Mutating a helical minibinder against a Nonomuraea STAS domain protein

The target, from a STAS domain-containing protein of Nonomuraea: MRSGLRIDTIRHLHCTVLRASGDLDHAGRERFSSCLNAVWNWSQGPVLVFDLGDLDFYDSSVIGVLAMAMQRMEDEDADGRIIVVRPSRHLLEVLRLTDLLSRVELRGSVEEAVAELTLEAEAPATCSRSSRRR

The starting minibinder, 88 residues long: NEEDEEALENLREGVEDWLELLQKVVENSEKRPKEDIEELFELIKEDFASSEDYYKEKLEDYKDDVREIIERANKLLRKLRKKYEESQ

The two are predicted to dock like this:
């Protein structure tokens, strides 16, 4: 059983989706690094959505990719966000047990993440809940 | 061959990454329930087993090498677990 890593980059108005499929091992880590460099938005911190639902195999390299993005955001003092979609049950438990869930957001689907980001971007800055809909 | 030797090195590095992550969590485990730390040890052991299956299938002519890497990884995992238990 042999499969390679494929990374699809999908740009949306308020985020960039990195969809991984196949096998993510240590050799694939450099490919993810290159993809992160290509999609990084210098003018504001990036909003990155990692869709991991089509991975057949992964090792610690998935944690390394997330940590690399987190470290770069800290180094650049960027106000970026990391959203993970469709992690395996195993990855979710590792994220929970290593406290990485405090630094990433989870969503059920790319569509859900994109919809929520759009709503956040369209919300009026000065509007309060009490002044809407009387 | 050269591609297979690179894949074995990737396995070694992946194992080392898991052990390094675990060591960091253990070193910062003062406020975490012991059960959570024990669960993390079991999850990483399962990852070593999954990696062994994956690399043995990928590297048919190197199955003994894969087994030896994973055996060493499990030995180091047990050492770290013992150190954690002694610190409790």
């Amino acid at each position: 059983m042999r499969s390679g890593l494929r990374i699809d980059t999908i740009r949306h108005l308020h985020c960039t989706v990195l969809r991984a499929s196949g096998d993510l091992d240590h050799a694939g880590r450099e490919r993810f690094s290159s993809c992160l460099n290509a999609v990084w938005n210098w003018s504001q911190g990036p909003v990155l959505v990692f869709d991991l639902g089509d991975l057949d195999f992964y090792d610690s390299s998935v944690i390394g990719v997330l940590a690399m993005a987190m470290q770069r955001m800290e180094d650049e003092d960027a106000d970026g966000r990391i959203i993970v979609v469709r992690p395996s049950r195993h990855l979710l438990e590792v994220l929970r047990l290593t406290d990485l869930l405090s630094r990433v957001e989870l969503r059920g689907s790319v569509e859900e993440a994109v919809a929520e980001l759009t709503l956040e971007a369209e919300a009026p800055a000065t509007c309060s809940r009490s002044s809407r809909r009387r | 061959n050269e591609e297979d030797e690179e894949a074995l090195e990737n396995l070694r590095e992946g194992v080392e990454d898991w052990l390094e992550l675990l060591q960091k969590v253990v070193e910062n485990s003062e406020k975490r329930p012991k059960e959570d730390i024990e669960e993390l040890f079991e999850l990483i052991k399962e990852d070593f087993a999954s990696s062994e299956d994956y690399y043995k299938e990928k590297l048919e002519d190197y199955k003994d090498d894969v087994r030896e890497i994973i055996e060493r990884a499990n030995k180091l995992l047990r050492k770290l677990r013992k150190k954690y238990e002694e610190s409790q």

The site has a polar side, around target D23, D25 and H26, and a more hydrophobic side, where target V94, L97 and T98 are flanked by H90, E93, R96 and D99. Target F57, D59 and S60 also take part. The binder meets this surface with its first two helices and the loop between them.

Every gain, loss and neutral effect described here is a computational estimate, as is every structure. Each variant is compared with the parent, meaning the best design at that point.

S51G, in binder helix 2, leaves predicted binding essentially unchanged. Serine and glycine both only graze target F57. Elsewhere, binder W18 and Y54 gain hydrogen bonds to target S60 and D25 respectively, while binder N10 and E13 let go of target H26. These changes may offset each other, and the parent keeps S51.

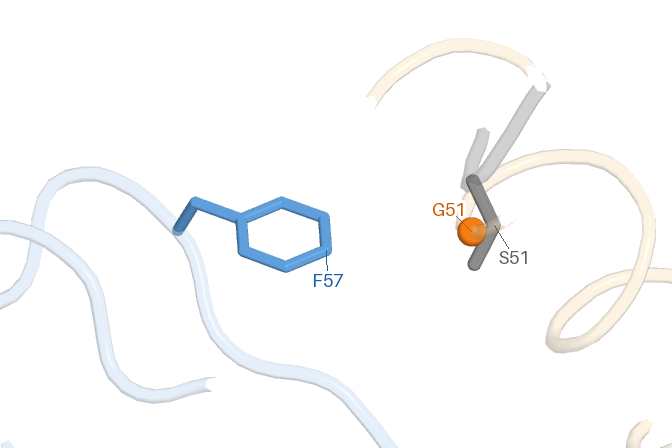
S51G beside target F57, with the old side chain in gray, the new one in orange and target residues in blue. The close-ups each come from a single predicted structure, whose polar contacts are dashed; the text follows the consensus of the predictions, so the two can differ.

L43I, also in helix 2, is predicted to bind more weakly. The leucine rests against target H90 and E93 and makes a backbone hydrogen bond to H90. The isoleucine variant cannot be placed reliably, so its contacts are unknown. Branching closer to the backbone may fit this helical position less well. The leucine stays.

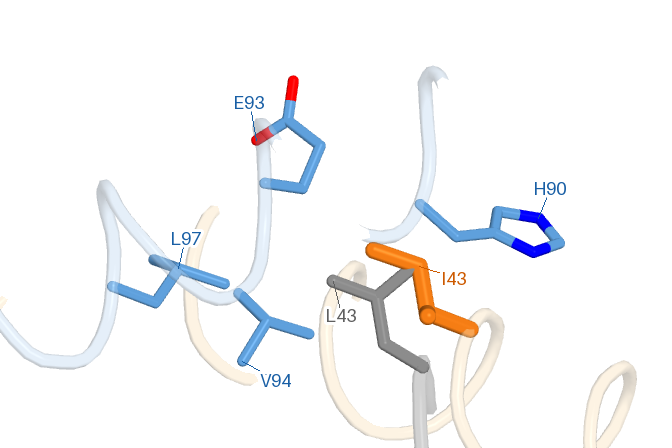
L43I with target H90, E93, V94 and L97.

R32Y, in the binder's connecting loop, is predicted to destabilize the complex and is dropped. The arginine lies against target L97, hydrogen bonds to its backbone and forms a salt bridge with target D99. Tyrosine gives no dependable binding geometry, though losing the positive charge near D99 is a plausible cost.

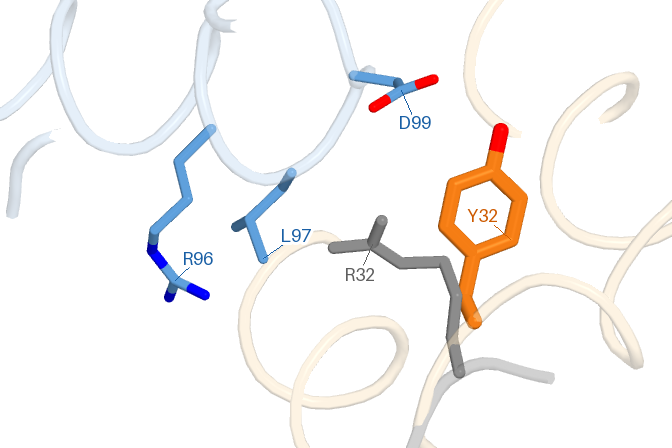
R32Y with target R96, L97 and D99.

With E39R in helix 2, predicted binding is improved. The glutamate pairs with target R96 but also sits close to the negative charge of target E93. Arginine gives up the R96 pairing, forms a salt bridge with E93 and still touches target L97. Turning repulsion into attraction probably explains the gain, which comes even though binder D17 loses its hydrogen bond to target H26. This variant becomes the parent.

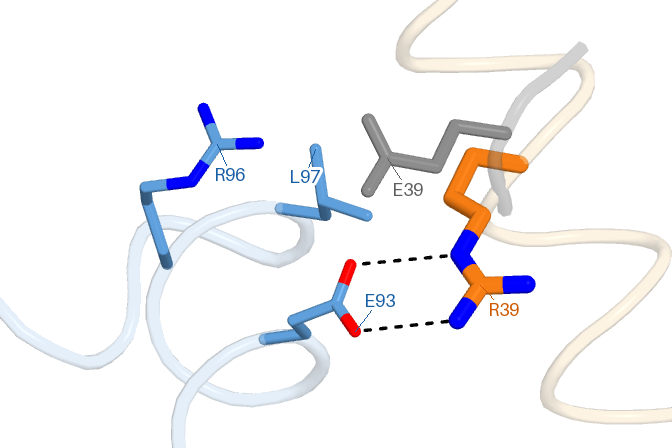
E39R with target E93, R96 and L97.

L21H, in helix 1, is predicted to be harmful. Leucine packs against target T98, whereas histidine finds no lasting contact, and the backbone hydrogen bond between binder G14 and target S60 disappears too. A polar ring seems a poor substitute for an aliphatic side chain here, so L21 is retained.

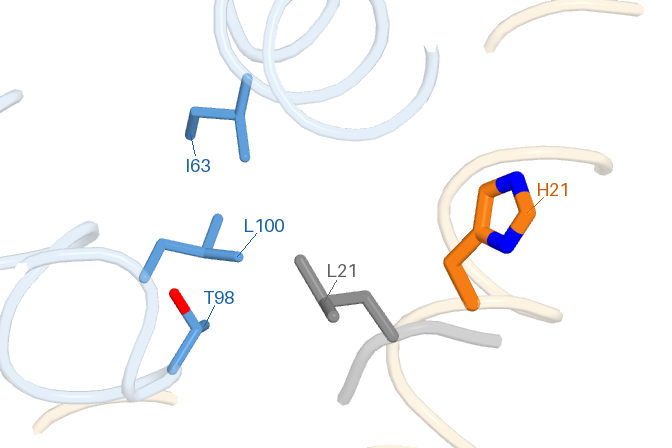
L21H with target I63, T98 and L100.

E46S, in helix 2, reduces predicted binding and is not kept. The glutamate only brushes target H90, and serine makes no consistent contact. So small a difference hardly explains the result, although serine's lower helix propensity could contribute.

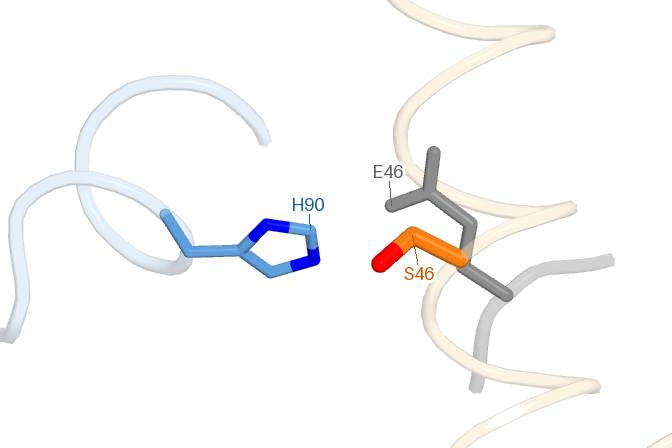
E46S beside target H90.

D17G, in helix 1, is predicted to bind much more tightly. Neither residue does much directly: the aspartate by now only skims target R29, and glycine skims target S60. The new contacts form elsewhere. Binder Y55 hydrogen bonds to target D25 and leans on target F57, and binder K58 reaches target M1. Removing the side chain may let the binder settle more closely, outweighing glycine's usual cost in a helix. D17G joins E39R in the parent.

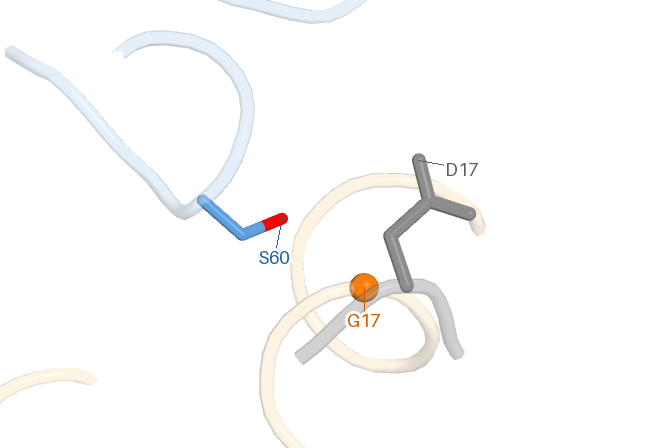
D17G near target S60, with the old binder overlaid on the new pose.

L43D is predicted to be very harmful. In this parent, the helix 2 leucine sits against target H90, E93 and V94, and the aspartate variant has no trustworthy placement. A short acid would lose hydrophobic contact and bring negative charge near target E93. Since isoleucine also fares worse, shape probably matters as well as hydrophobicity. L43 remains.

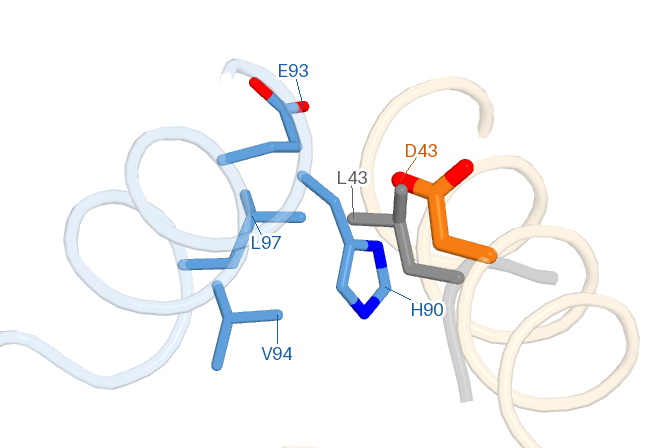
L43D with target H90, E93, V94 and L97.

W18L, in helix 1, is predicted to bind far worse and is discarded. Tryptophan spans target D59, S60, I63 and V94, while leucine reaches only S60. Binder Y55 also loses target D25 and F57, and binder E13 loses target H26. The broad indole appears both to cover the middle of the site and to help seat the rest of the binder.

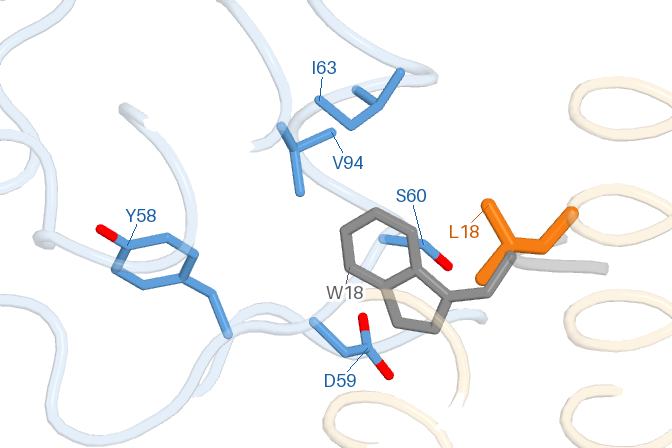
W18L with target Y58, D59, S60, I63 and V94.

S51G, repeated on the parent carrying G17 and R39, sharply reduces predicted binding. Serine lightly touches target F57 and D59. Glycine gains a backbone hydrogen bond to target H26, but the binder shifts: its L43 and Y54 lose their hydrogen bonds to target H90 and D23, and its E13 comes off target H26. A mutation that is neutral in one background can thus be costly in another, perhaps because the binder is now seated differently. The serine is kept.

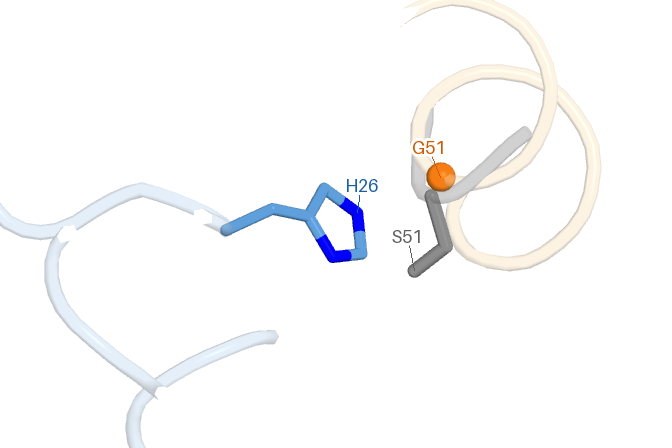
S51G near target H26, with the old binder overlaid on the new pose.

R32K, in the loop, is predicted to be helpful. In the current parent, arginine hydrogen bonds to the backbone of target L97 and touches target T98, but no longer pairs with target D99. Lysine keeps the hydrogen bond and restores that salt bridge, although binder K58 leaves target M1. The shorter cation may suit the present geometry better, and K32 is carried forward.

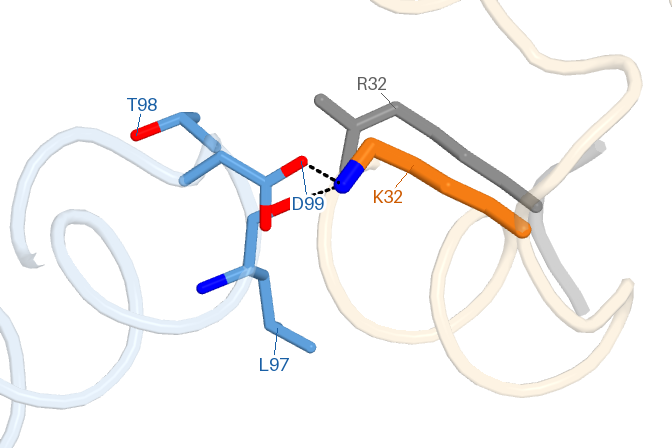
R32K with target L97, T98 and D99.

W18L, tried with K32 in place, is predicted to destabilize the complex severely. Once more leucine holds target S60 while giving up D59, I63 and V94. Binder Y54 picks up target D25, and binder Y55 moves its hydrogen bond from there to the backbone of target H26. Meanwhile binder E13 leaves H26, and binder G14 loses its hydrogen bond to target S60. The rearranged tyrosines apparently cannot make up for the missing ring, so W18 stays.

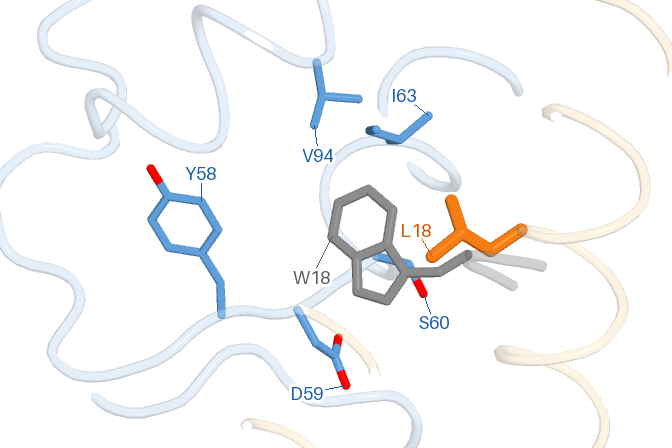
W18L amid target Y58, D59, S60, I63 and V94.

R39E, which restores the original helix 2 residue, is predicted to bind more weakly. Contact with target L97 survives, but the salt bridge to target E93 gives way to two neighboring negative charges. This supports charge as the deciding factor at this position, and the parent keeps its arginine.

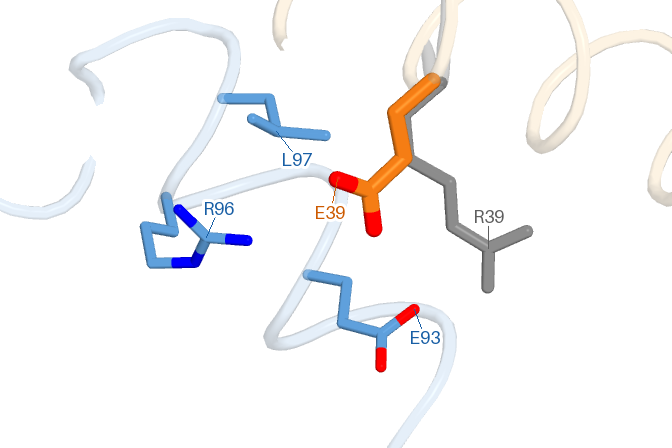
R39E with target E93, R96 and L97.

Y54R, in helix 2, is predicted to be harmless but brings no clear gain. Tyrosine hydrogen bonds to target D23 and lies against both D23 and F57. Arginine makes a salt bridge to D23 and preserves the F57 contact, while binder K58 pairs with target D25. The two side chains seem to do comparable jobs, and Y54 is left in place.

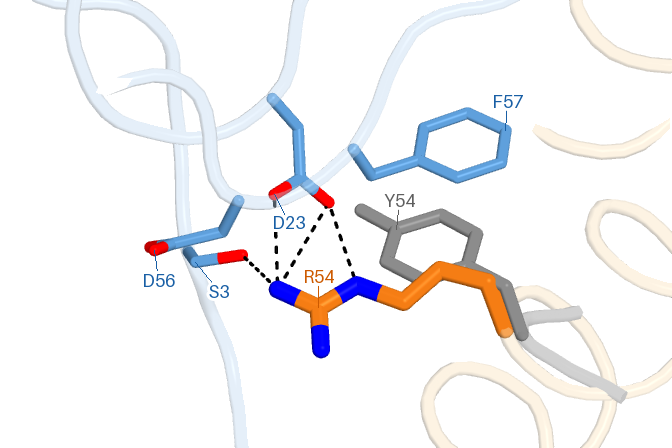
Y54R with target S3, D23, D56 and F57.

After E57K, further along helix 2, predicted binding is about the same. Neither side chain engages the target steadily, which probably explains why reversing the charge matters so little. The mutation is not adopted.

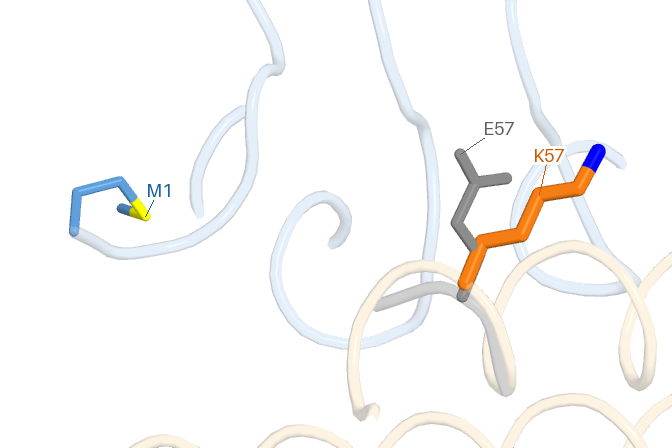
E57K shown with target M1.

E13M, in helix 1, leaves predicted binding effectively unchanged. Methionine rests on target H26 just as glutamate does, suggesting that this contact needs no charge. Binder K32 loses its hydrogen bond to the backbone of target L97 without an evident net cost. The parent retains E13.

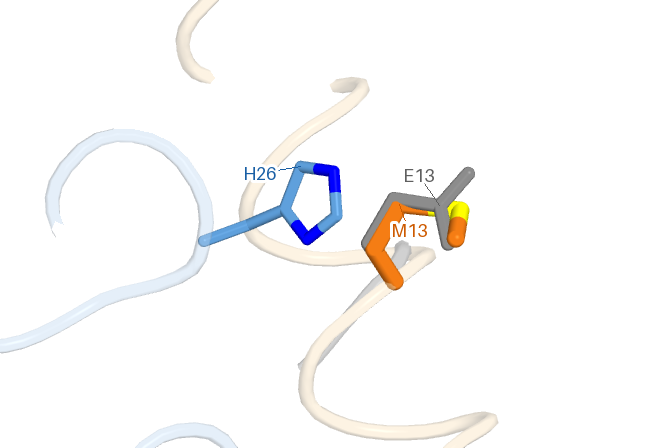
E13M beside target H26.

The best design overall carries D17G, R32K and E39R, and is predicted to bind far better than the start, with a confidently modelled interface.

Its sequence is: NEEDEEALENLREGVEGWLELLQKVVENSEKKPKEDIERLFELIKEDFASSEDYYKEKLEDYKDDVREIIERANKLLRKLRKKYEESQ

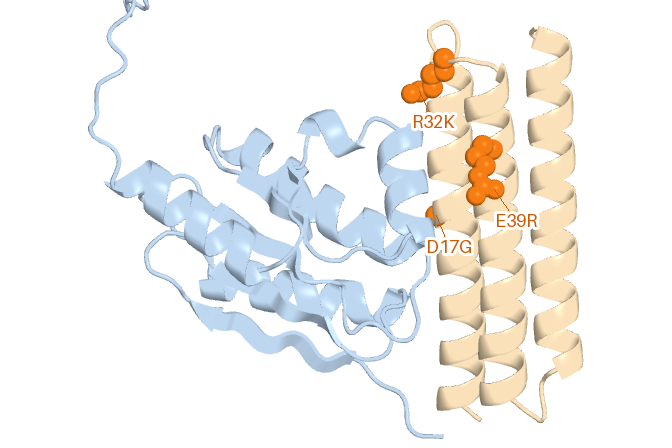
The whole final complex, with the target in pale blue, the binder in pale orange and side chains that differ from the start as orange spheres.

For this target, the predictions favor a well-fitted hydrophobic center. That means a large aromatic at binder position 18, spanning target D59, S60, I63 and V94, a leucine at 21 against target I63 and T98, and a leucine at 43 against target H90, E93 and V94. Binder V25 and L40 extend this surface, though neither is tested by mutation.

Around that center, the predictions favor partners for the target's acids: arginine at binder 39 for target E93, lysine at binder 32 for target D99, and either tyrosine or arginine at binder 54 for target D23. Glycine is strongly preferred to aspartate at binder 17, possibly because it lets binder Y55 reach target D25 and F57. Binder positions 13 and 57 tolerate the substitutions tried.

The changes to avoid in the binder, by these predictions, are shrinking W18 to leucine, putting histidine at 21, isoleucine or aspartate at 43, tyrosine at 32 or an acid at 39. Binder E46 and S51 are also best left alone in this design, since even a residue with little direct contact can matter to predicted binding.